# Mutations in a minibinder against a commelinid protein-tyrosine-phosphatase

Target, a protein-tyrosine-phosphatase from commelinids: MSMPEAGQAAERDERGRDDYEQQQARVLVALMQSFCAARYRKADNTPCPIEQGLYLGSVGAALNKEALKSLNITHILIVARSLSPAFPAEFNYKKIEVLDSPDTDLLKHFDECFSFIDEAISSGGNVLVHCFAGRSRSVTIVVAYLMKKHQMSLESALSLVRSKRPQLAPNEGFISQLENFDKSLQGWGVSHLQAPRRSSLDKDNATQSSSALRATSAGDAGACADTVNPGELLILLPSLNQTNPTIVYFFCVTSVIRFYLHLHCKAGTKHNLRSWTRSCTLRALD

Starting binder: MRDDRDDRDDREERFERLLRKAAEQLIRFEQAEREWLRRTGSFPTTEEEFLEMMRNGGVNFEYLLQ

Backbone model:
């Protein structure tokens, strides 16, 4: 006898249906935000292994579901303001909503981030820590974690992470926060003697050393619409936009429907996609 | 007292409106990207540039939640 109440179960179903529709919209918004952002990280879409159980990357890695699954990622730590969980039914997410600004206080979030990372690894899973570019916010969290977990100096932890992800570039405020964290881990009396490591930052070894942006998207239009990758949909839209706005509108809408249905695995009813596509086509022609 | 088919039809209509809003925002996004590339000569590379491009193009995906 485990019936709480049939009437309350029916009310939850109705409220769950309303909540379900709102969650559908939130998932779609998160996917649109994340895929649009990841357009500029397509060449940087693989989680970087830092140590066993711990991965670091950009939003591109966070959207590479095949890589996430193959690496047994179970937990995803987002350290960014504009990014949201893309696959909330499949991974355990934590989001630290912060900008990549020297004035951002990341230090106050270290303990909750460390707890999330430790929870993932102790439960037998793996964690991806990421931000937009995977160079500053997420790097800072990972470096701080290594300093505490392994009692590493800031210099040693940075060197380790740089060996795995050479493009790291935490902003100056985050470097200062990591130095303060280093002091707090070593105790004040011991670390004050004579070795301020920070003075070596007077050199801008910045920065222009990087990266000719080869923003050639080589993703030419795929031939088969049935297998279109969501990122490829966004590439196709500009080429279709030139001839007929009504046709572009229908193509975008059907592509979004196919994308949404694909992500929710509701492919069990062909009627949902084909019927909806036909209905949208007919309404727009009127 | 609505039957289950009427409720399903209403849900489908709300979903269609959601997808139309999504398509409109994607079209705005493409226009914003094109204008950004025209003005700056490159794609956005930082989150701040990405957010600025979105703002300048009037792209707001949270509009779908309204």
């Amino acid at each position: 006898m485990s019936m709480p109440e049939a009437g309350q179960a029916a009310e939850r179903d109705e409220r769950g249906r309303d909540d379900y529709e709102q969650q559908q919209a939130r998932v779609l918004v998160a996917l649109m935000q994340s895929f649009c952002a990841a357009r500029y990280r397509k060449a940087d879409n693989t989680p970087c292994p830092i140590e066993q159980g711990l991965y670091l990357g950009s939003v591109g890695a966070a959207l590479n579901k095949e890589a996430l699954k193959s690496l047994n990622i179970t937990h995803i730590l987002i350290v960014a303001r504009s990014l949201s969980p893309a696959f909330p039914a499949e991974f355990n997410y934590k989001k630290i909503e912060v900008l990549d600004s020297p004035d951002t206080d990341l230090l106050k979030h270290f303990d909750e981030c460390f707890s999330f990372i430790d929870e993932a690894i102790s439960s037998g899973g793996n964690v991806l820590v990421h931000c937009f570019a995977g160079r500053s916010r997420s790097v800072t969290i990972v470096v701080a974690y290594l300093m505490k977990k392994h009692q590493m100096s800031l210099e040693s932890a940075l060197s380790l992470v740089r060996s795995k992800r050479p493009q790291l570039a935490p902003n100056e405020g985050f470097i200062s926060q990591l130095e303060n964290f280093d002091k707090s881990l070593q105790g004040w009396g011991v670390s004050h003697l004579q070795a301020p490591r920070r003075s070596s930052l007077d050199k801008d070894n910045a920065t222009q050393s990087s990266s000719a942006l080869r923003a050639t998207s080589a993703g030419d239009a795929g031939a088969c619409a049935d297998t279109v990758n969501p990122g490829e949909l966004l590439i196709l839209l500009p080429s279709l936009n030139q001839t007929n706005p009504t046709i572009v509108y229908f193509f975008c809408v059907t592509s979004v429907i196919r994308f949404y249905l694909h992500l929710h695995c509701k492919a069990g009813t062909k009627h949902n996609l084909r019927s909806w596509t036909r209905s949208c086509t007919l309404r727009a022609l009127d | 007292m609505r039957d289950d088919r009427d409720d399903r039809d209403d849900r489908e209509e709300r979903f269609e409106r959601l997808l139309r809003k999504a398509a409109e925002q994607l079209i705005r996004f493409e226009q914003a990207e094109r204008e950004w590339l025209r003005r700056t000569g490159s794609f956005p590379t930082t989150e701040e540039e990405f957010l600025e491009m979105m703002r300048n193009g009037g792209v707001n995906f949270e509009y779908l939640l309204q």

All structures and binding outcomes described here were computed, and none was measured.

## Glutamate 16 to aspartate, glutamate 33 to alanine

Predicted affinity following these two helix 1 mutations decreased sharply, with the starting binder as the reference. Position 16 had no stable target contact with either side chain. Glu33 had formed a salt bridge with the target's Arg39 and a hydrogen bond to its Tyr40, whereas alanine kept only the packing against Tyr40. The binder also shifted, loosening helix 2 against the target's Ser82. The lost polar bonds were the likelier cause, though the mutations were not separated.

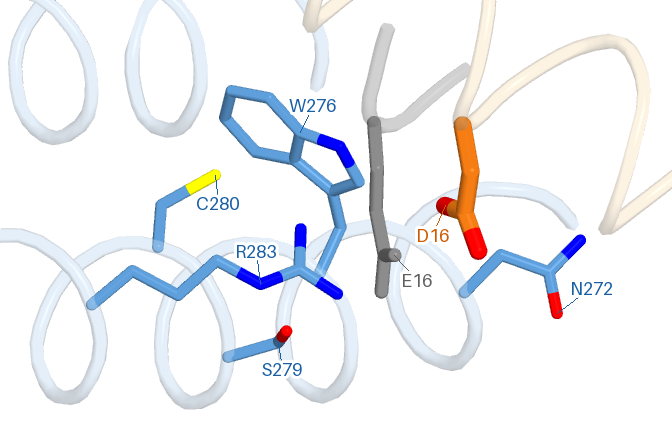
Glutamate 16 to aspartate near the target's Asn272, Trp276 and Arg283, with the old side chain gray, the new one orange and target residues blue. Here and below, any dashes link polar atoms that lie close in one sampled model; the text goes by what most predictions agree on, which may be fewer bonds.

## Isoleucine 27 to valine

It seemed from the prediction that this variant bound about as strongly as the reference. Neither side chain at this helix 1 position engaged the target steadily, which may explain why removing a methyl group mattered little. Ile27 stayed.

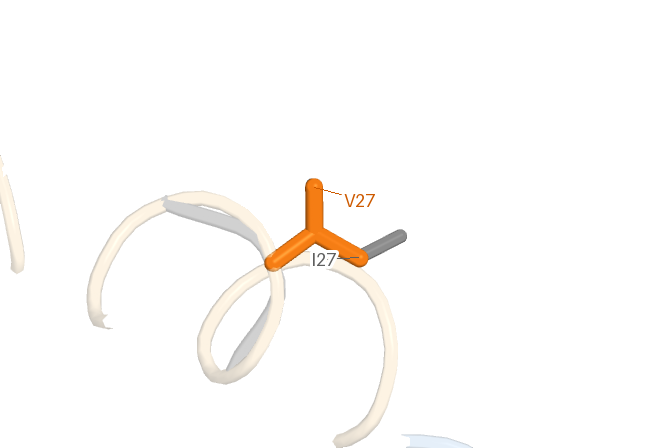
Isoleucine 27 to valine, with no target residue near enough to draw.

## Leucine 51 to phenylalanine, leucine 65 to phenylalanine

The binder was changed at both leucines, and what followed for predicted binding was severe impairment. Leu51 in helix 2 had rested against the target's Ser82, and Leu65 in helix 3 against its Ala25, Arg26 and Val29. The variant could not be placed reliably. A rigid aromatic ring may have been too bulky at either site, and both leucines were kept.

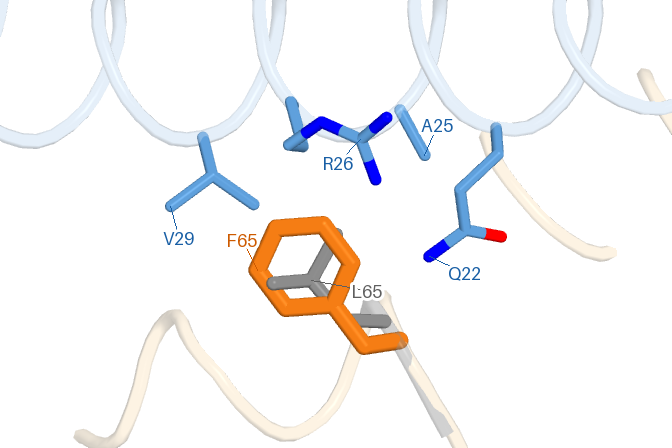
Leucine 65 to phenylalanine, overlaid on the earlier pose beside the target's Ala25, Arg26 and Val29.

## Phenylalanine 61 to asparagine, leucine 65 to threonine

What these helix 3 mutations produced in the model was much weaker binding. Phe61 had covered the target's Met32, Gln33 and Cys36, adjoining the patch under Leu65. No dependable binding arrangement emerged, plausibly because the smaller, polar replacements buried too little hydrophobic surface. The pair was dropped.

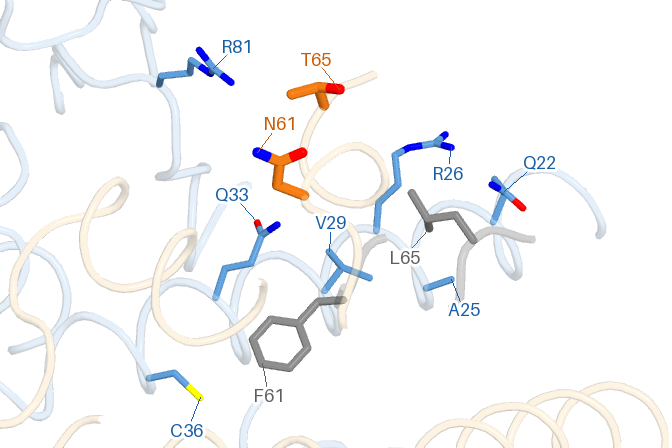
Phenylalanine 61 to asparagine and leucine 65 to threonine, overlaid on the earlier pose near the target's Ala25, Val29, Gln33 and Cys36.

## Glutamate 33 to threonine

For this variant, the predicted strength of binding shrank greatly. Its position on the target was uncertain, but threonine, like alanine, lacks the reach and charge that had let Glu33 bond with the target's Arg39 and Tyr40. As a lone mutation, it showed that this position mattered by itself. Glu33 was retained.

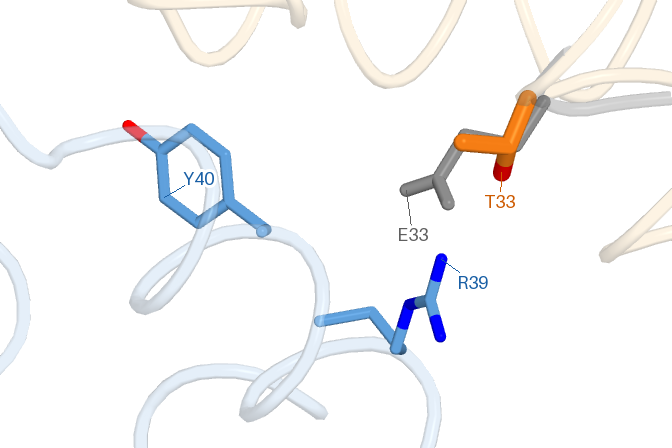
Glutamate 33 to threonine beside the target's Arg39 and Tyr40.

## Glutamate 24 to serine

Binding to the target was examined for this helix 1 variant, and the computed result was a gain over the reference. The binder settled into a different pose, but neither glutamate nor serine made a lasting target contact, so the contacts did not explain the gain. This variant became the reference.

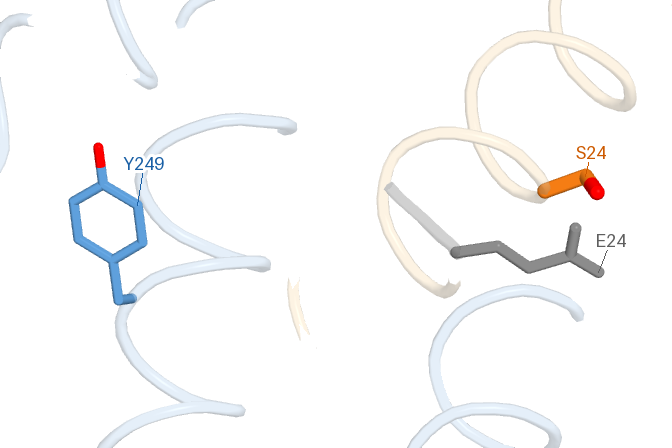
Glutamate 24 to serine near the target's Tyr249.

## Leucine 19 to tyrosine, glutamate 33 to phenylalanine

Predicted affinity following these helix 1 mutations decreased steeply from that of the reference. Leu19 had only grazed the target's Leu28 and Leu273, while Glu33 had still bonded with its Arg39 and Tyr40. The new complex was too uncertain to read. Losing the carboxylate again could account for the result, leaving the effect of Tyr19 unknown. Neither mutation was kept.

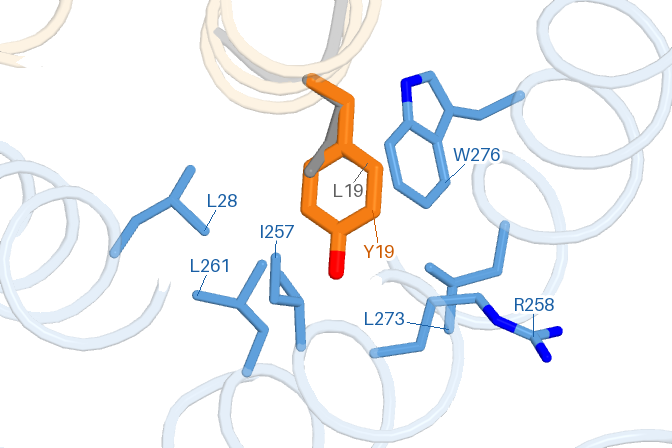
Leucine 19 to tyrosine, overlaid on the earlier pose near the target's Leu28, Ile257 and Leu273.

## Arginine 14 to lysine, leucine 64 to isoleucine

It seemed that this variant bound about as strongly as the reference in the model. In helix 1, Arg14's salt bridge with the target's Glu21 gave way to a glancing contact between lysine and the target's Asp18. In helix 3, Leu64 had touched the target's Leu28 and Val29, while isoleucine met Val29 and Met32 in a shifted pose. Preserving charge and hydrophobicity may have sufficed, or opposing effects may have cancelled. The reference stood.

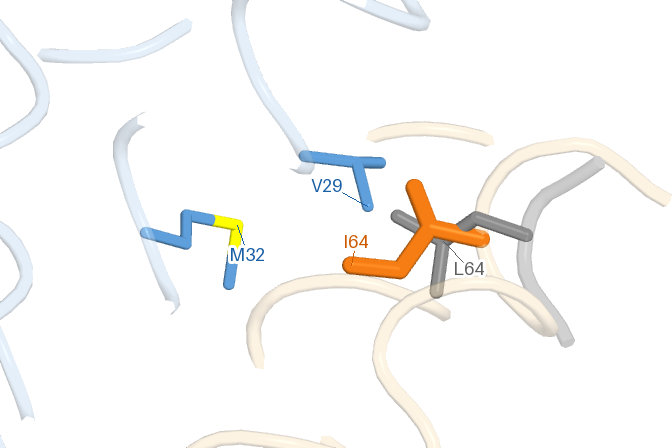
Leucine 64 to isoleucine beside the target's Val29 and Met32.

## Isoleucine 27 to valine, phenylalanine 29 to glutamate

The binder was changed at these two helix 1 positions, and what followed for predicted binding was enhancement. Phe29 had lain against the target's Cys36, Arg39 and Tyr40. As the pose shifted, glutamate kept the Cys36 contact and formed a salt bridge with Arg39. Position 27 still lacked a steady contact, and valine alone had been neutral in the starting binder, so the new charge was the more probable contributor. Both mutations entered the reference.

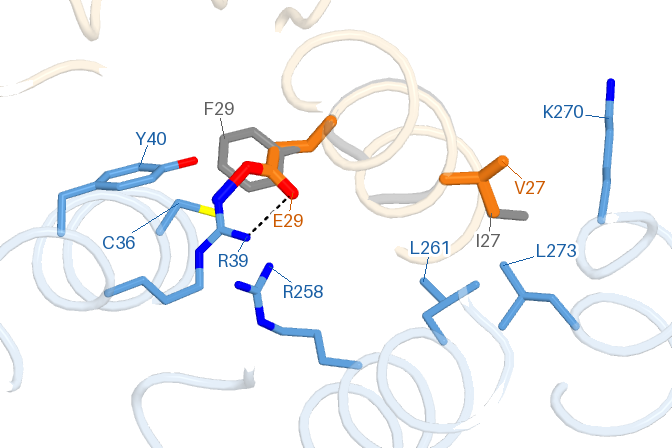
Phenylalanine 29 to glutamate and isoleucine 27 to valine, with target residues including Cys36, Arg39 and Tyr40.

## Leucine 65 to aspartate, glutamine 66 to aspartate

What these C-terminal mutations produced was far weaker predicted binding. Leu65 had covered the target's Ala25, Arg26 and Val29, and residues 65 and 66 had made backbone hydrogen bonds with its Arg17 and Arg15, respectively. The model found no convincing placement for the variant. Despite the nearby arginines, a carboxylate probably suited leucine's largely nonpolar site poorly, although the two effects were not separated. Both mutations were discarded.

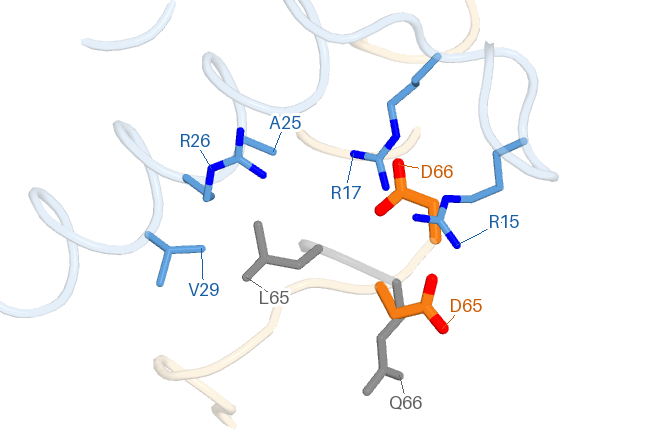
Leucine 65 and glutamine 66 to aspartate, overlaid on the earlier pose near the target's Arg15, Arg17, Ala25, Arg26 and Val29.

## Alanine 22 to lysine

For this variant, the computed strength of binding shrank drastically. Ala22 in helix 1 had sat against the target's Met32, and with lysine the docking became unreliable. A long, charged side chain presumably could not fit this close hydrophobic contact. Ala22 stayed.

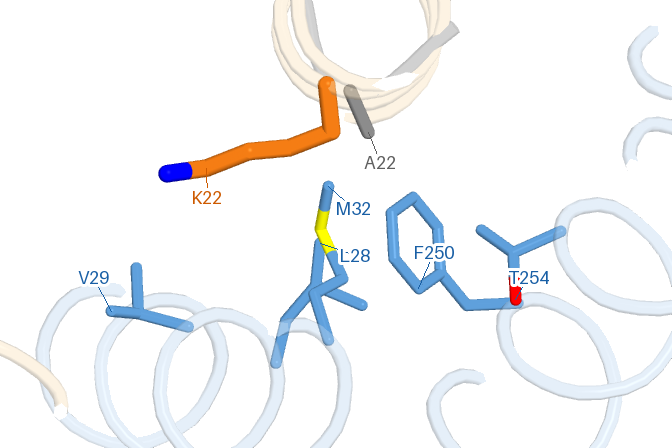
Alanine 22 to lysine, overlaid on the earlier pose near the target's Leu28, Val29 and Met32.

## Threonine 45 to aspartate, methionine 54 to glutamine

Binding was examined for this variant, and the predicted result was a gain over the reference. In the loop before helix 2, Asp45 preserved threonine's backbone hydrogen bond with the target's Arg41 and added salt bridges to its Arg41 and Arg135. In helix 2, Met54 had only brushed the target's Gln33, whereas glutamine hydrogen-bonded to it, and the binder's Phe50 gained contact there too. Either improved polar match could have helped. Both mutations were carried into the new reference.

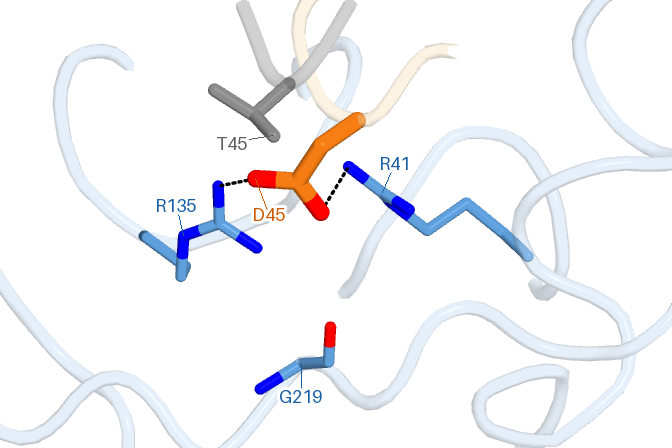
Threonine 45 to aspartate beside the target's Arg41 and Arg135.

## Arginine 20 to serine, phenylalanine 50 to asparagine

Predicted affinity following these mutations decreased heavily relative to the reference. Arg20 in helix 1 had no persistent target contact, but Phe50 in helix 2 had nestled among the target's Gln33, Cys36, Ala37, Tyr40 and Phe132. The variant had no trustworthy bound position, most likely because small, polar asparagine could not fill the ring's place. The pair was rejected.

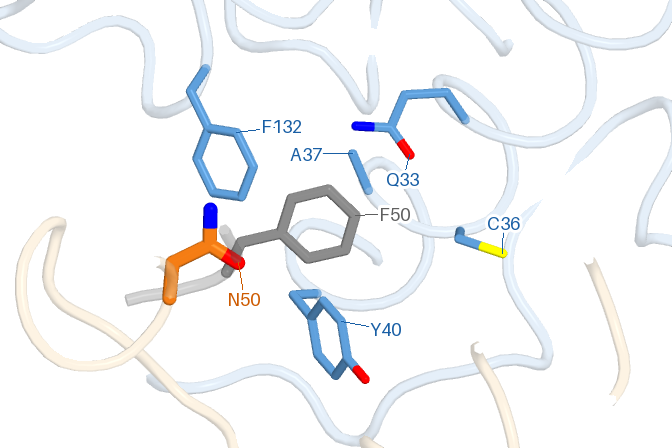
Phenylalanine 50 to asparagine, overlaid on the earlier pose among the target's Gln33, Cys36, Ala37, Tyr40 and Phe132.

## Phenylalanine 43 to leucine, aspartate 45 to threonine

It seemed from the calculation that this loop variant bound about as strongly as the reference. Leucine took over phenylalanine's contact with the target's Tyr40, and the pose shifted. Threonine kept the backbone bond with the target's Arg41 but lost the salt bridges to its Arg41 and Arg135. Those bridges therefore appeared dispensable, unless Leu43 compensated, hinting that Gln54 had contributed to the earlier gain. The reference was unchanged.

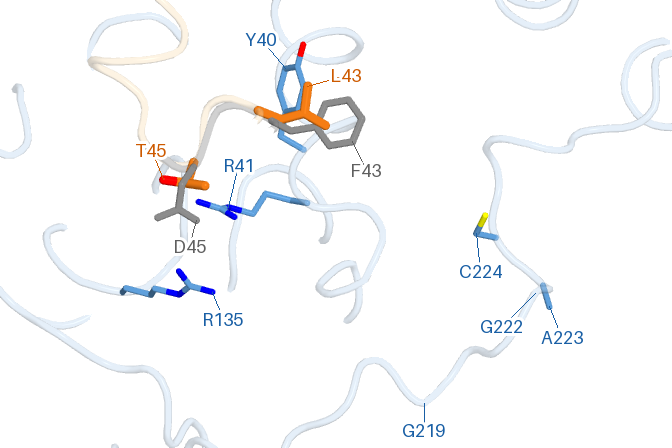
Phenylalanine 43 to leucine and aspartate 45 to threonine near the target's Tyr40, Arg41 and Arg135.

## Phenylalanine 43 to tyrosine

The binder was changed by one added hydroxyl group, and what followed for predicted binding was no net effect. Tyrosine leaned on the target's Tyr40 as phenylalanine had, with no new hydrogen bond. Elsewhere, the binder's Gln66 lost a backbone bond with the target's Arg17. Position 43 apparently accepted various large side chains, and Phe43 stayed.

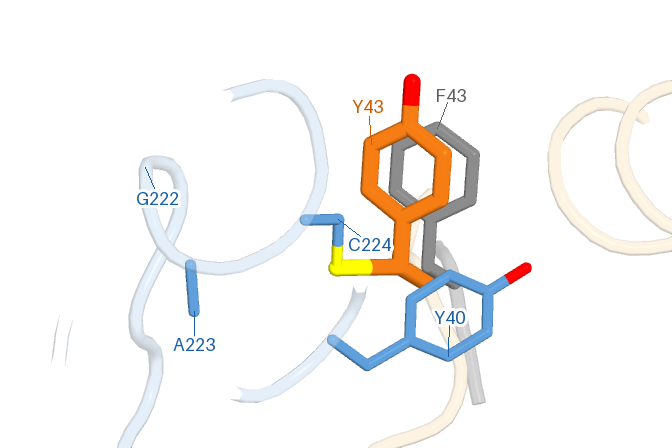
Phenylalanine 43 to tyrosine beside the target's Tyr40.

## The final design and the target's preferences

The best design carried Ser24, Val27, Glu29, Asp45 and Gln54, and was predicted to bind far better than the starting binder, with a confidently modelled interface.

Final binder: MRDDRDDRDDREERFERLLRKAASQLVREEQAEREWLRRTGSFPDTEEEFLEMQRNGGVNFEYLLQ

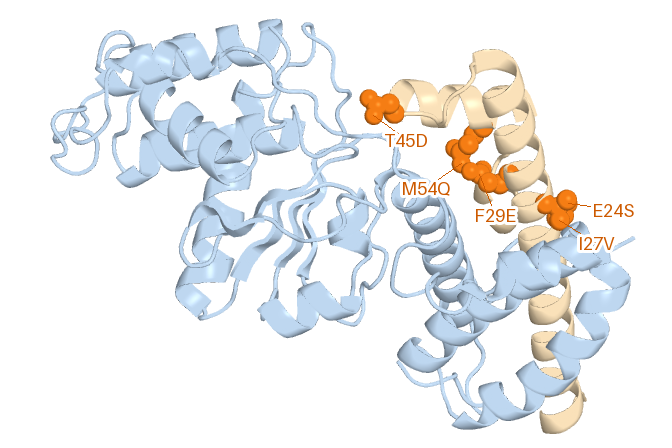
The final complex, with the target pale blue, the binder pale orange and side chains differing from the start as orange spheres.

The predictions favored hydrophobic coverage of the target helix running through Ala25, Val29, Met32, Cys36 and Tyr40. On the binder, this meant a small residue at 22, aromatic rings at 50 and 61, and leucine at 65, though only position 22 was tested alone. Positions 43 and 64 tolerated similar side chains.

Around that core, the models favored acids facing the target's arginines, above all the binder's Glu33 against Arg39 and Tyr40. The binder's Glu47 bonded with the target's Ser82 and Arg137 but was never varied. Glu29, Asp45 and Gln54 accompanied gains, although Glu29's salt bridge was absent from the final model and Asp45 appeared replaceable. Ser24 was favored for reasons the contacts did not reveal.

The predictions argued against removing the carboxylate at binder position 33, putting a long, charged side chain at 22, or making 50, 61 or 65 small and polar. Enlarging Leu51 and Leu65 together was also disfavored.